# Designing a minibinder against a Sphingobacterium sigma factor domain protein

The target was a Sphingobacterium protein annotated as containing an RNA polymerase sigma factor 70 region 4 type 2 domain. The site was a mostly helical surface in its C-terminal half, where hydrophobic side chains lay among charged and polar ones. The binder was an 80-residue minibinder with three helices.

Target sequence: MKKEYFKDLFNRYHKKVFLFVQYYIESQDDAADVVQEVFIHLWRYVHKLYGVSNPEAIIFKTSKQEIANFYRKQKVQFTSLDSAYELTEIEERFDESAYQIKVDKLNLLLSALPERRKIMVLDSVVDELSYSEIAHKFKISKTAVAKQINKAMAFLRANF

Starting binder sequence: SMRARLASLASTSSPSEFPRAVSSMFSSLLERYRAAAAAADDDDDDDEEEERRVFPLIVRFLLLAQVFASRLRRRRRRRR

This is the structural model for those sequences.
């Protein structure tokens, strides 16, 4: 009974999930592996999904979590992903421009940084604080600020 | 400047129009980055340096665009 429900869920959502994962993971082989992990995880949830009127939010929240797990396994630190409610809005825009895809990817990668390092990047890039101003705020040297921001940029570039 | 261009675009765009408009601006920056990244696969150190130079511009563009998009949504709520 749950098996037939899950088979129907897989057939309805597999392509959408694959396209969603492929937006964030360029390698087709890696994306396929992540998609497999998504549906393994959803199988464990199947009794919570059964009878839900809109399972899409749970499916794409799970997809976002597995994408984050993929990047964590590449020796990077992650924080929690956004709520499933925001994933539903992102799905409605999957046919949109490369801009939105890259915005979502950048936000996922920023969430993987240690919190202080993320804040230093935002302080520098968005609020245009000088490295001296950031150094004063965090009570560290200007050289330490530069090192932290360089590490963040290297991580973002390697995974973007 | 990139901030000034995005601010000007935000002042003349609705919240629904702004993502489309910034997508057009982003396309040439992304194309430049992709060209540098593709050239770096040929083991050319100068191409790797161009990739490192362009990437911070990508990050800045995406973050600033989100800031202005958020400000547009907040301004609409405050006016109502």
């Amino acid at each position: 009974m749950k098996k037939e429900y899950f088979k129907d869920l897989f057939n309805r959502y597999h392509k959408k999930v694959f396209l969603f994962v492929q937006y964030y993971i360029e390698s087709q082989d890696d994306a396929a592996d992540v998609v497999q992990e998504v549906f393994i995880h959803l199988w464990r949830y199947v009794h919570k999904l059964y009878g839900v009127s809109n399972p899409e939010a749970i499916i794409f929240k799970t997809s976002k979590q597995e994408i984050a797990n993929f990047y964590r396994k590449q020796k990077v630190q992650f924080t929690s992903l956004d709520s499933a409610y925001e994933l539903t809005e992102i799905e409605e825009r999957f046919d949109e421009s490369a801009y939105q895809i890259k915005v979502d990817k950048l936000n996922l990668l920023l969430s993987a940084l240690p919190e202080r390092r993320k804040i230093m990047v935002l302080d520098s890039v968005v609020d245009e604080l000088s490295y001296s101003e950031i150094a004063h705020k965090f009570k560290i040297s200007k050289t330490a600020v530069a090192k932290q921001i360089n590490k963040a940029m290297a991580f973002l570039r390697a995974n973007f | 400047s990139m901030r000034a261009r995005l601010a000007s675009l935000a002042s003349t765009s609705s919240p629904s129009e702004f993502p489309r408009a910034v997508s057009s601006m982003f396309s040439s920056l992304l194309e430049r980055y992709r060209a540098a990244a593709a050239a770096a696969d040929d083991d050319d150190d100068d191409d790797e340096e161009e990739e490192r130079r362009v990437f911070p511009l990508i990050v800045r563009f995406l973050l600033l665009a989100q800031v202005f998009a958020s400000r547009l949504r907040r301004r609409r709520r405050r006016r109502r």

All structures and binding outcomes described here came from computational prediction, and none was measured.

In the starting model, binder helix 2 lay against target Y99 and K102. Helix 3 ran across target L106, L122, V125 and V126 and reached M153, L156, R157 and F160, while helix 1 touched V126 and E128. Throughout, residues numbered up to 80 belong to the binder and higher numbers to the target. Each variant was made from, and compared with, the best design so far, called the reference.

## R3N+E51M+L62Q

Assuming the binder acquired R3N+E51M+L62Q, the complex was predicted to be far less stable, and the starting design remained the reference. The variant could not be placed reliably on the target. In the reference, R3 on helix 1 bonded to target V126 and E128. On helix 3, E51 grazed R157, and L62 nestled among Y99, K102, L106 and F160. Burying a polar glutamine there would plausibly be costly, though three simultaneous mutations left the cause open.

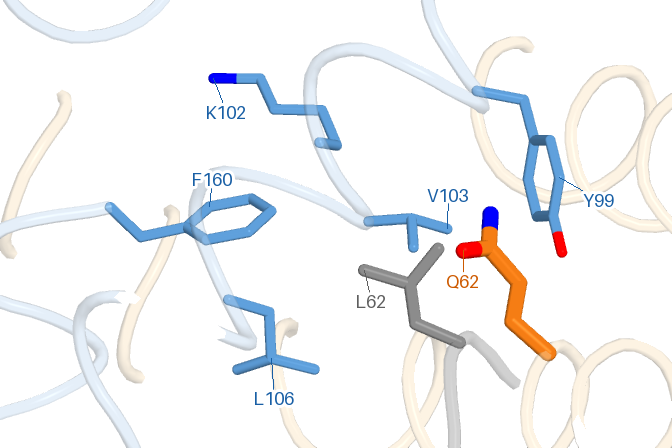
L62Q overlaid on the reference pose near Y99, K102, V103, L106 and F160, with the old side chain gray, the new one orange and target residues blue. Only one of the repeated predictions is pictured each time, with dashes for its possible hydrogen bonds; the discussion ignores those that don't recur across predictions.

## V22Q

When V22Q was modeled, the complex was strongly destabilized, and the mutation was discarded. V22, on helix 2, had rested against target Y99, and with glutamine no dependable binding arrangement emerged. A longer side chain ending in an amide probably suited this close contact with an aromatic ring poorly.

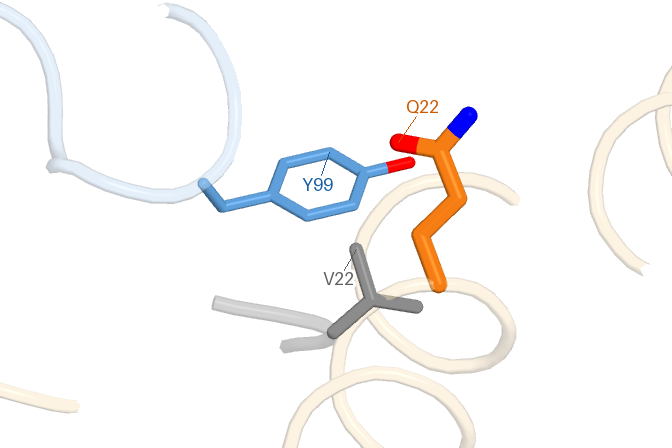
V22Q overlaid on the reference pose beside target Y99.

## S23A+L62V+L63A

Basically, S23A+L62V+L63A pushed predicted binding downward, so the reference stood. On helix 2, A23 lost the serine's hydrogen bond to target S97. On helix 3, V62 touched V103 and L106 but no longer Y99, K102 or F160. L63 had packed against L106, L122, V125 and V126, whereas alanine only skimmed the last three.

The binder shifted, gaining some contacts elsewhere while V22 and A65 left Y99. The shortened side chains probably underfilled the hydrophobic surface, although no mutation was isolated.

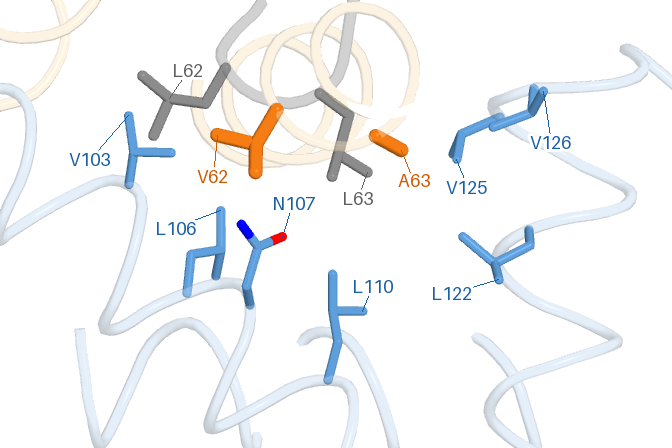
L62V and L63A with target V103, L106, N107, L110, L122, V125 and V126.

## R3F

The R3F variant was expected to bind about as well as the reference, and it was not adopted. Arginine had donated a hydrogen bond to the backbone of target V126 and formed a salt bridge with E128, while phenylalanine made no lasting contact. Those bonds apparently contributed little, as often happens where water competes for polar groups. This also made R3N a less likely cause of the first variant's decline.

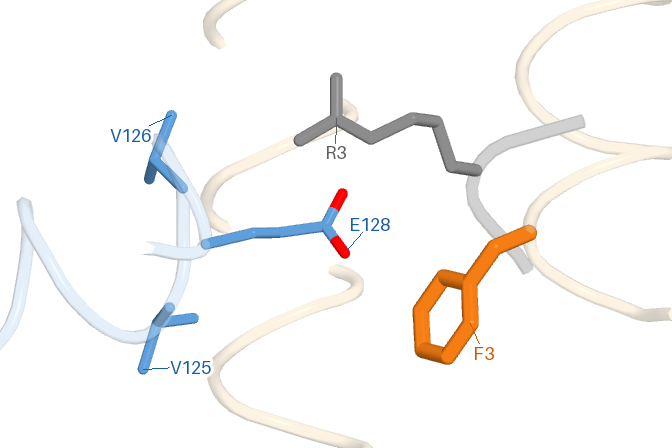
R3F near target V125, V126 and E128.

## P56G

Swapped into the reference, P56G boosted predicted binding, and this variant became the new reference. P56, in helix 3, had made no persistent target contact, and glycine only brushed M153, so contacts hardly explained the gain. Proline lacks the amide hydrogen needed for helical hydrogen bonding, and removing it may have let the helix settle better around neighboring F55 and V59.

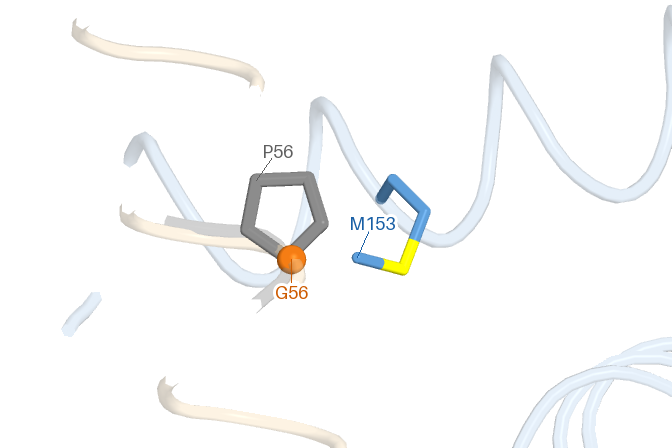
P56G beside target M153.

## F26M

With F26M in the binder, the complex was predicted to be less stable, so phenylalanine stayed. Both side chains, projecting from helix 2, packed against target Y99 and K102. The partners being unchanged, the difference may have been one of fit: a rigid ring offers a broad face to a tyrosine and to a lysine's hydrocarbon stem, while methionine is narrower and more flexible.

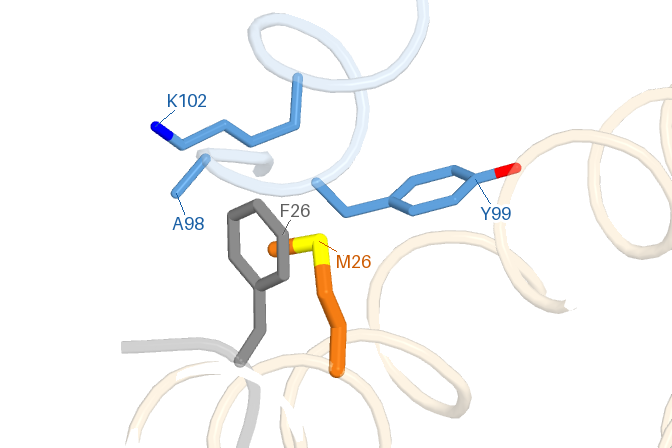
F26M with target A98, Y99 and K102.

## F55H

When F55H was modeled, the complex was greatly destabilized, and the reference was retained. F55, on helix 3, had contacted target M153, L156, R157 and F160, but the histidine variant had no trustworthy placement. Histidine is also aromatic, yet smaller and much more polar, which suggested that this patch needed a substantial nonpolar surface.

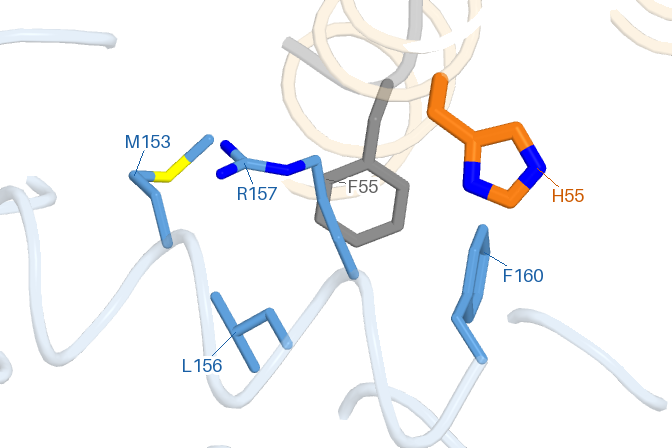
F55H with target M153, L156, R157 and F160.

## L30M

Basically, L30M moved predicted binding neither up nor down, and it was set aside. Leucine on helix 2 had only grazed target F160, whereas the longer methionine packed against it. Meanwhile, binder A65 lost its contact with Y99. The gain and loss may have canceled, or both may have been minor.

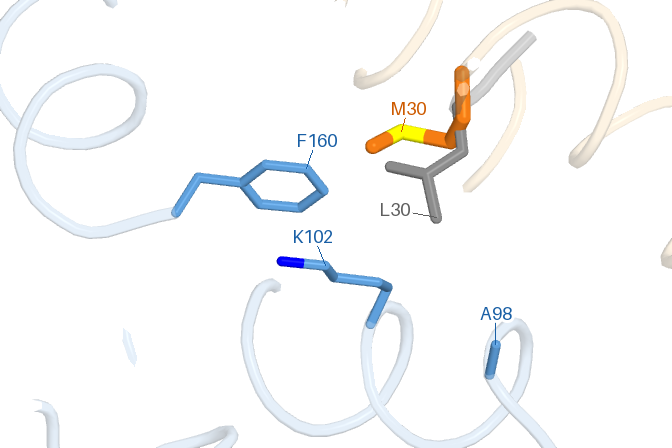
L30M near target A98, K102 and F160.

## L30M+E51Y+A65S

The L30M+E51Y+A65S variant was predicted to bind roughly as well as the reference, which stayed in place. M30 again reached target F160, and Y51 lay against R157 as glutamate had in this reference. On helix 3, S65 kept alanine's packing on Y99 and added a hydrogen bond to it. A small hydroxyl is a reasonable partner for tyrosine, but the combination brought no net benefit.

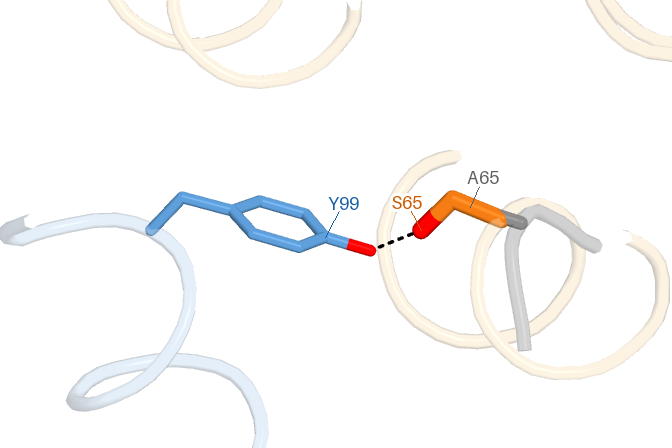
A65S beside target Y99.

## V22A

Swapped into the reference, V22A left predicted binding essentially unaltered and was not kept. Alanine still packed against target Y99. Binder S23 gained contact with that tyrosine, while F61 and A65 lost theirs. Together with V22Q, this suggested that position 22 tolerated a smaller nonpolar side chain much better than a longer polar one.

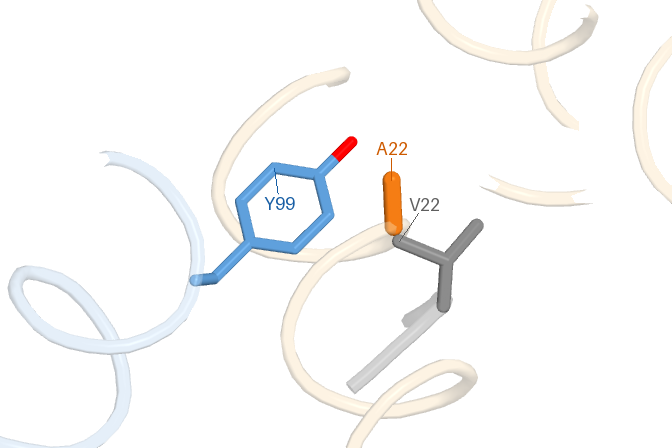
V22A beside target Y99.

## R52Y+A65M+R77W

Given R52Y+A65M+R77W, all in helix 3, the complex was predicted to be much less stable, and the variant was dropped. Y52 still packed against target R157, M65 still met Y99, and position 77 had no steady target contact before or after. Elsewhere, binder L62 lost touch with K102. These modest differences did not explain so large a decline. Methionine might have crowded Y99, but it was not tested alone.

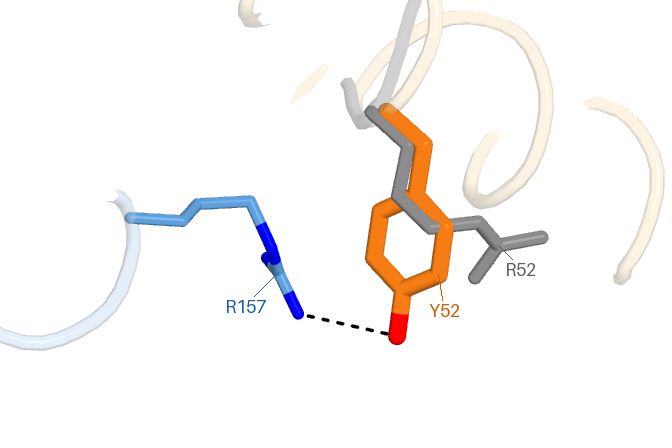
R52Y beside target R157.

## P19L+I58V+A65S

When P19L+I58V+A65S was modeled, the complex was stabilized, and this variant became the reference, with P56G still in place. On helix 2, proline had scarcely reached target Y99, whereas L19 packed against both E96 and Y99. On helix 3, V58 preserved isoleucine's contact with F160, and S65 hydrogen-bonded to Y99. Binder S23 gained packing on D95 and Y99, while F61 left Y99.

Because A65S had appeared in a neutral combination, the extra reach of leucine was an appealing explanation, but credit could go only to the three together.

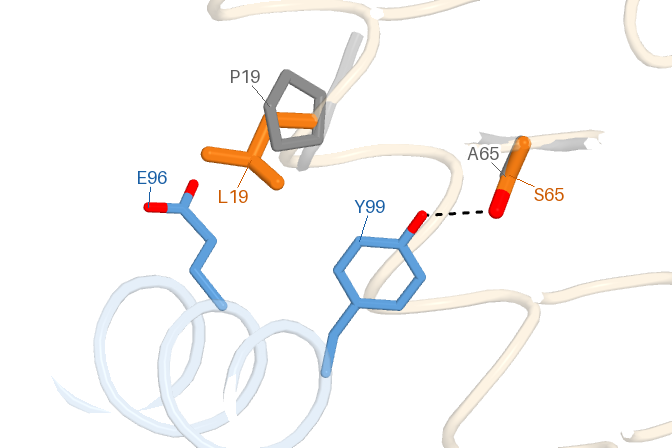
P19L and A65S with target E96 and Y99, the old binder overlaid on the new pose.

## D41A+E51Y+R60K

Basically, D41A+E51Y+R60K left predicted binding where it was, and none of the three was carried forward. Position 41, on helix 2, made no steady target contact in either form. Y51 packed against target R157, which glutamate only grazed in this reference, and binder R52 came near that like charge. On helix 3, K60 kept arginine's contact with V125 but lost the packing and salt bridge with E128. As with R3F, an ion pair to E128 seemed dispensable, though compensation was possible.

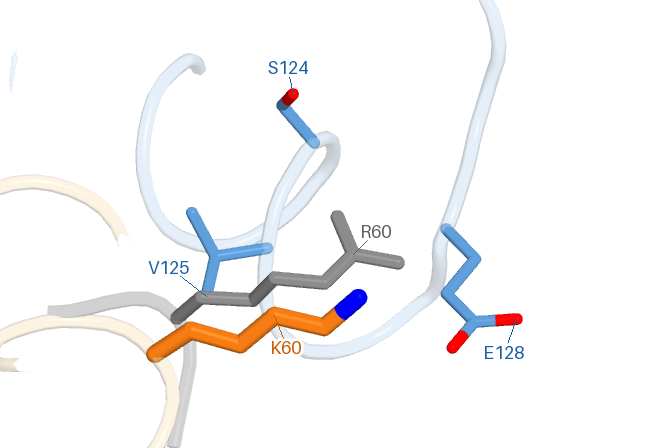
R60K with target S124, V125 and E128.

## R20L+L30I+L63E

The R20L+L30I+L63E variant was expected to bind far less tightly than the reference and was rejected. It yielded no reliable pose. On helix 2, R20 had only skimmed target E92 and E96, and L30 had skimmed F160. L63, by contrast, had sat among L106, L122, V125 and V126. A carboxylate there would give up water without finding a charged partner, making L63E the likeliest cause, though an unproven one.

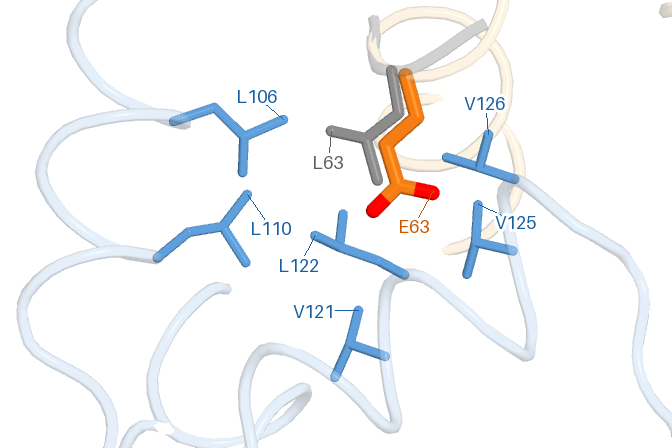
L63E overlaid on the reference pose with target L106, L110, V121, L122, V125 and V126.

## V22I+R52E+V59A

Swapped into the reference, V22I+R52E+V59A impaired predicted binding, so the reference was unchanged. I22 still packed against target Y99, and E52 added a salt bridge to its contact with R157. On helix 3, however, A59 only brushed L106 and M153, where valine had fitted closely. Other contacts rearranged, with L62 gaining V103 and L19 losing E96, for example. Lost hydrophobic packing may have outweighed the new ion pair, but the effects were not separated.

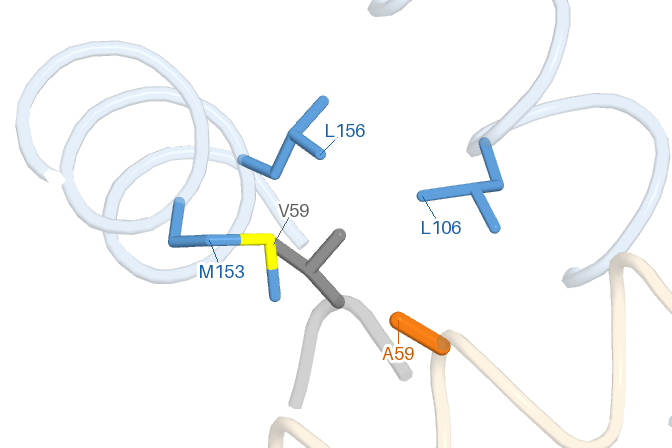
V59A with target L106, M153 and L156.

## T12R+F18Y+L30M

Assuming the binder acquired T12R+F18Y+L30M, the complex was predicted to be about as stable as before, and the variant was not taken up. Neither position 12, on helix 1, nor position 18, on helix 2, held a target contact before or after. M30 once more packed against target F160, and once more that closer contact came with no evident advantage.

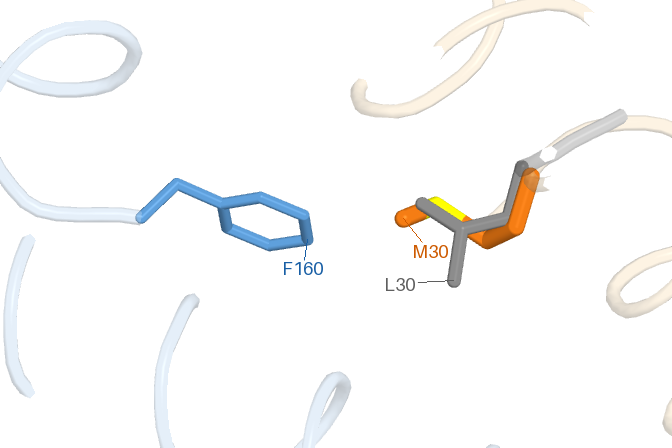
L30M beside target F160.

## L19Y+F55L+V58S

When L19Y+F55L+V58S was modeled, the complex was severely destabilized, and the reference was kept. No convincing pose remained to inspect. Previously, L19 had met target E96 and Y99, F55 had covered the patch around M153 and F160, and V58 had also touched F160. Shrinking F55 while making its helical neighbor polar probably weakened that patch, consistent with F55H, although the bulkier Y19 could also have contributed.

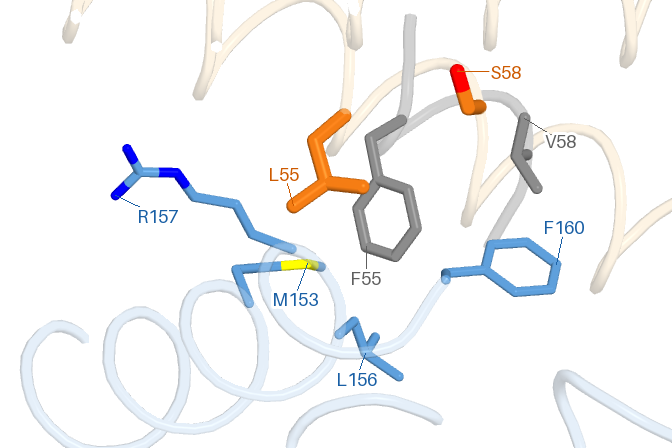
F55L and V58S with target M153, L156, R157 and F160.

## E51Y

Basically, E51Y alone made no real difference to predicted binding, so glutamate stayed. Tyrosine packed against target R157, as aromatic rings often do with arginine, where glutamate had made only glancing contact. Binder Y33 gained F160 and F61 gained Y99, but S23 lost D95, and R52 approached the like-charged R157. The outcome agreed with both earlier combinations containing E51Y.

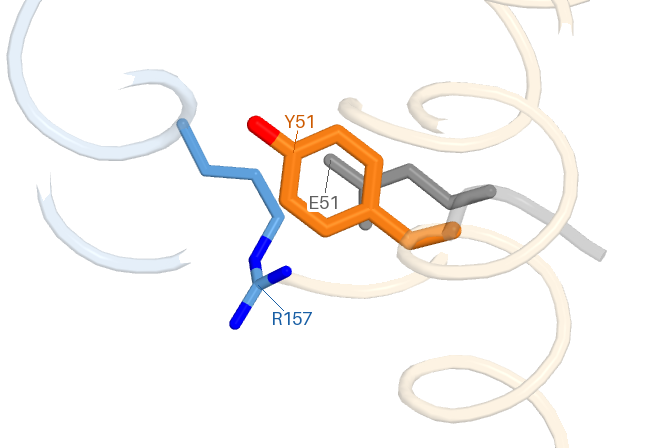
E51Y beside target R157.

## S27L

The S27L variant was predicted to bind about as tightly as the reference and did not replace it. Serine on helix 2 had no stable target contact, whereas leucine lay against D95. Binder R20 gained packing on E92, and R3 lost packing on E128. An aspartate offers little nonpolar surface, which may explain why leucine added so little.

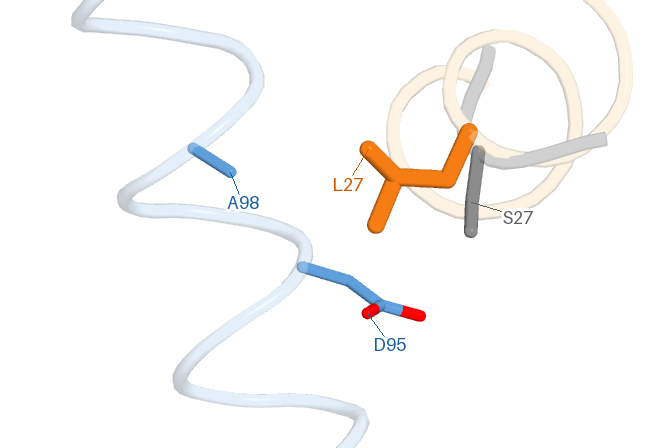
S27L near target D95 and A98.

## The final design

The best design overall was the starting binder with P19L+P56G+I58V+A65S. It was predicted to bind far better than the start, and its interface was modeled with confidence.

Final binder sequence: SMRARLASLASTSSPSEFLRAVSSMFSSLLERYRAAAAAADDDDDDDEEEERRVFGLVVRFLLLSQVFASRLRRRRRRRR

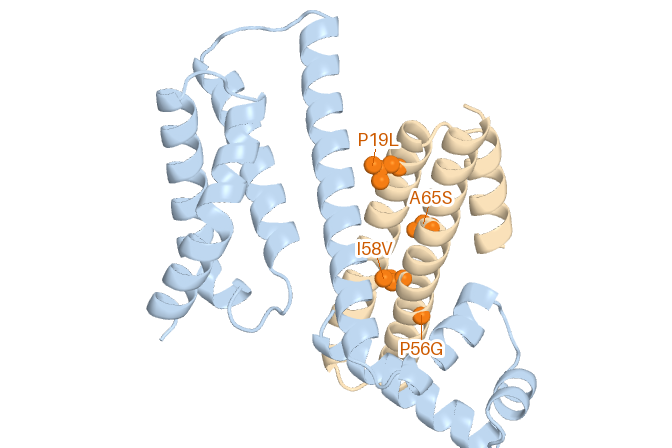
The whole final complex, with the target pale blue, the binder pale orange and side chains that differ from the start shown as orange spheres.

## What this target wants from a binder

The predictions favored a hydrophobic face on binder helix 3. F55 covered target M153, L156, R157 and F160, with V58 also on F160. V59 met L106 and M153, L62 reached from Y99 and K102 to L106 and F160, and L63 filled the patch at L106, L122, V125 and V126. Every variant that made position 55, 59, 62 or 63 smaller or more polar had weaker predicted binding, although only F55H was tested alone. Glycine was favored over proline at position 56. Q66 supplied a hydrogen bond to target N107 but was never varied.

Around target Y99, the models favored phenylalanine over methionine at binder position 26, and a small nonpolar residue, valine or alanine, over glutamine at 22. Leucine at 19 and a hydrogen-bonding serine at 65 were favored as part of a set with V58.

The periphery appeared more forgiving. Extra packing from binder positions 27, 30 and 51 brought no predicted gain, and losing a salt bridge from R3 or R60 to target E128 brought no evident penalty. The predictions thus favored keeping the nonpolar center well filled, and avoiding proline at 56 and polar or charged side chains within the hydrophobic patches.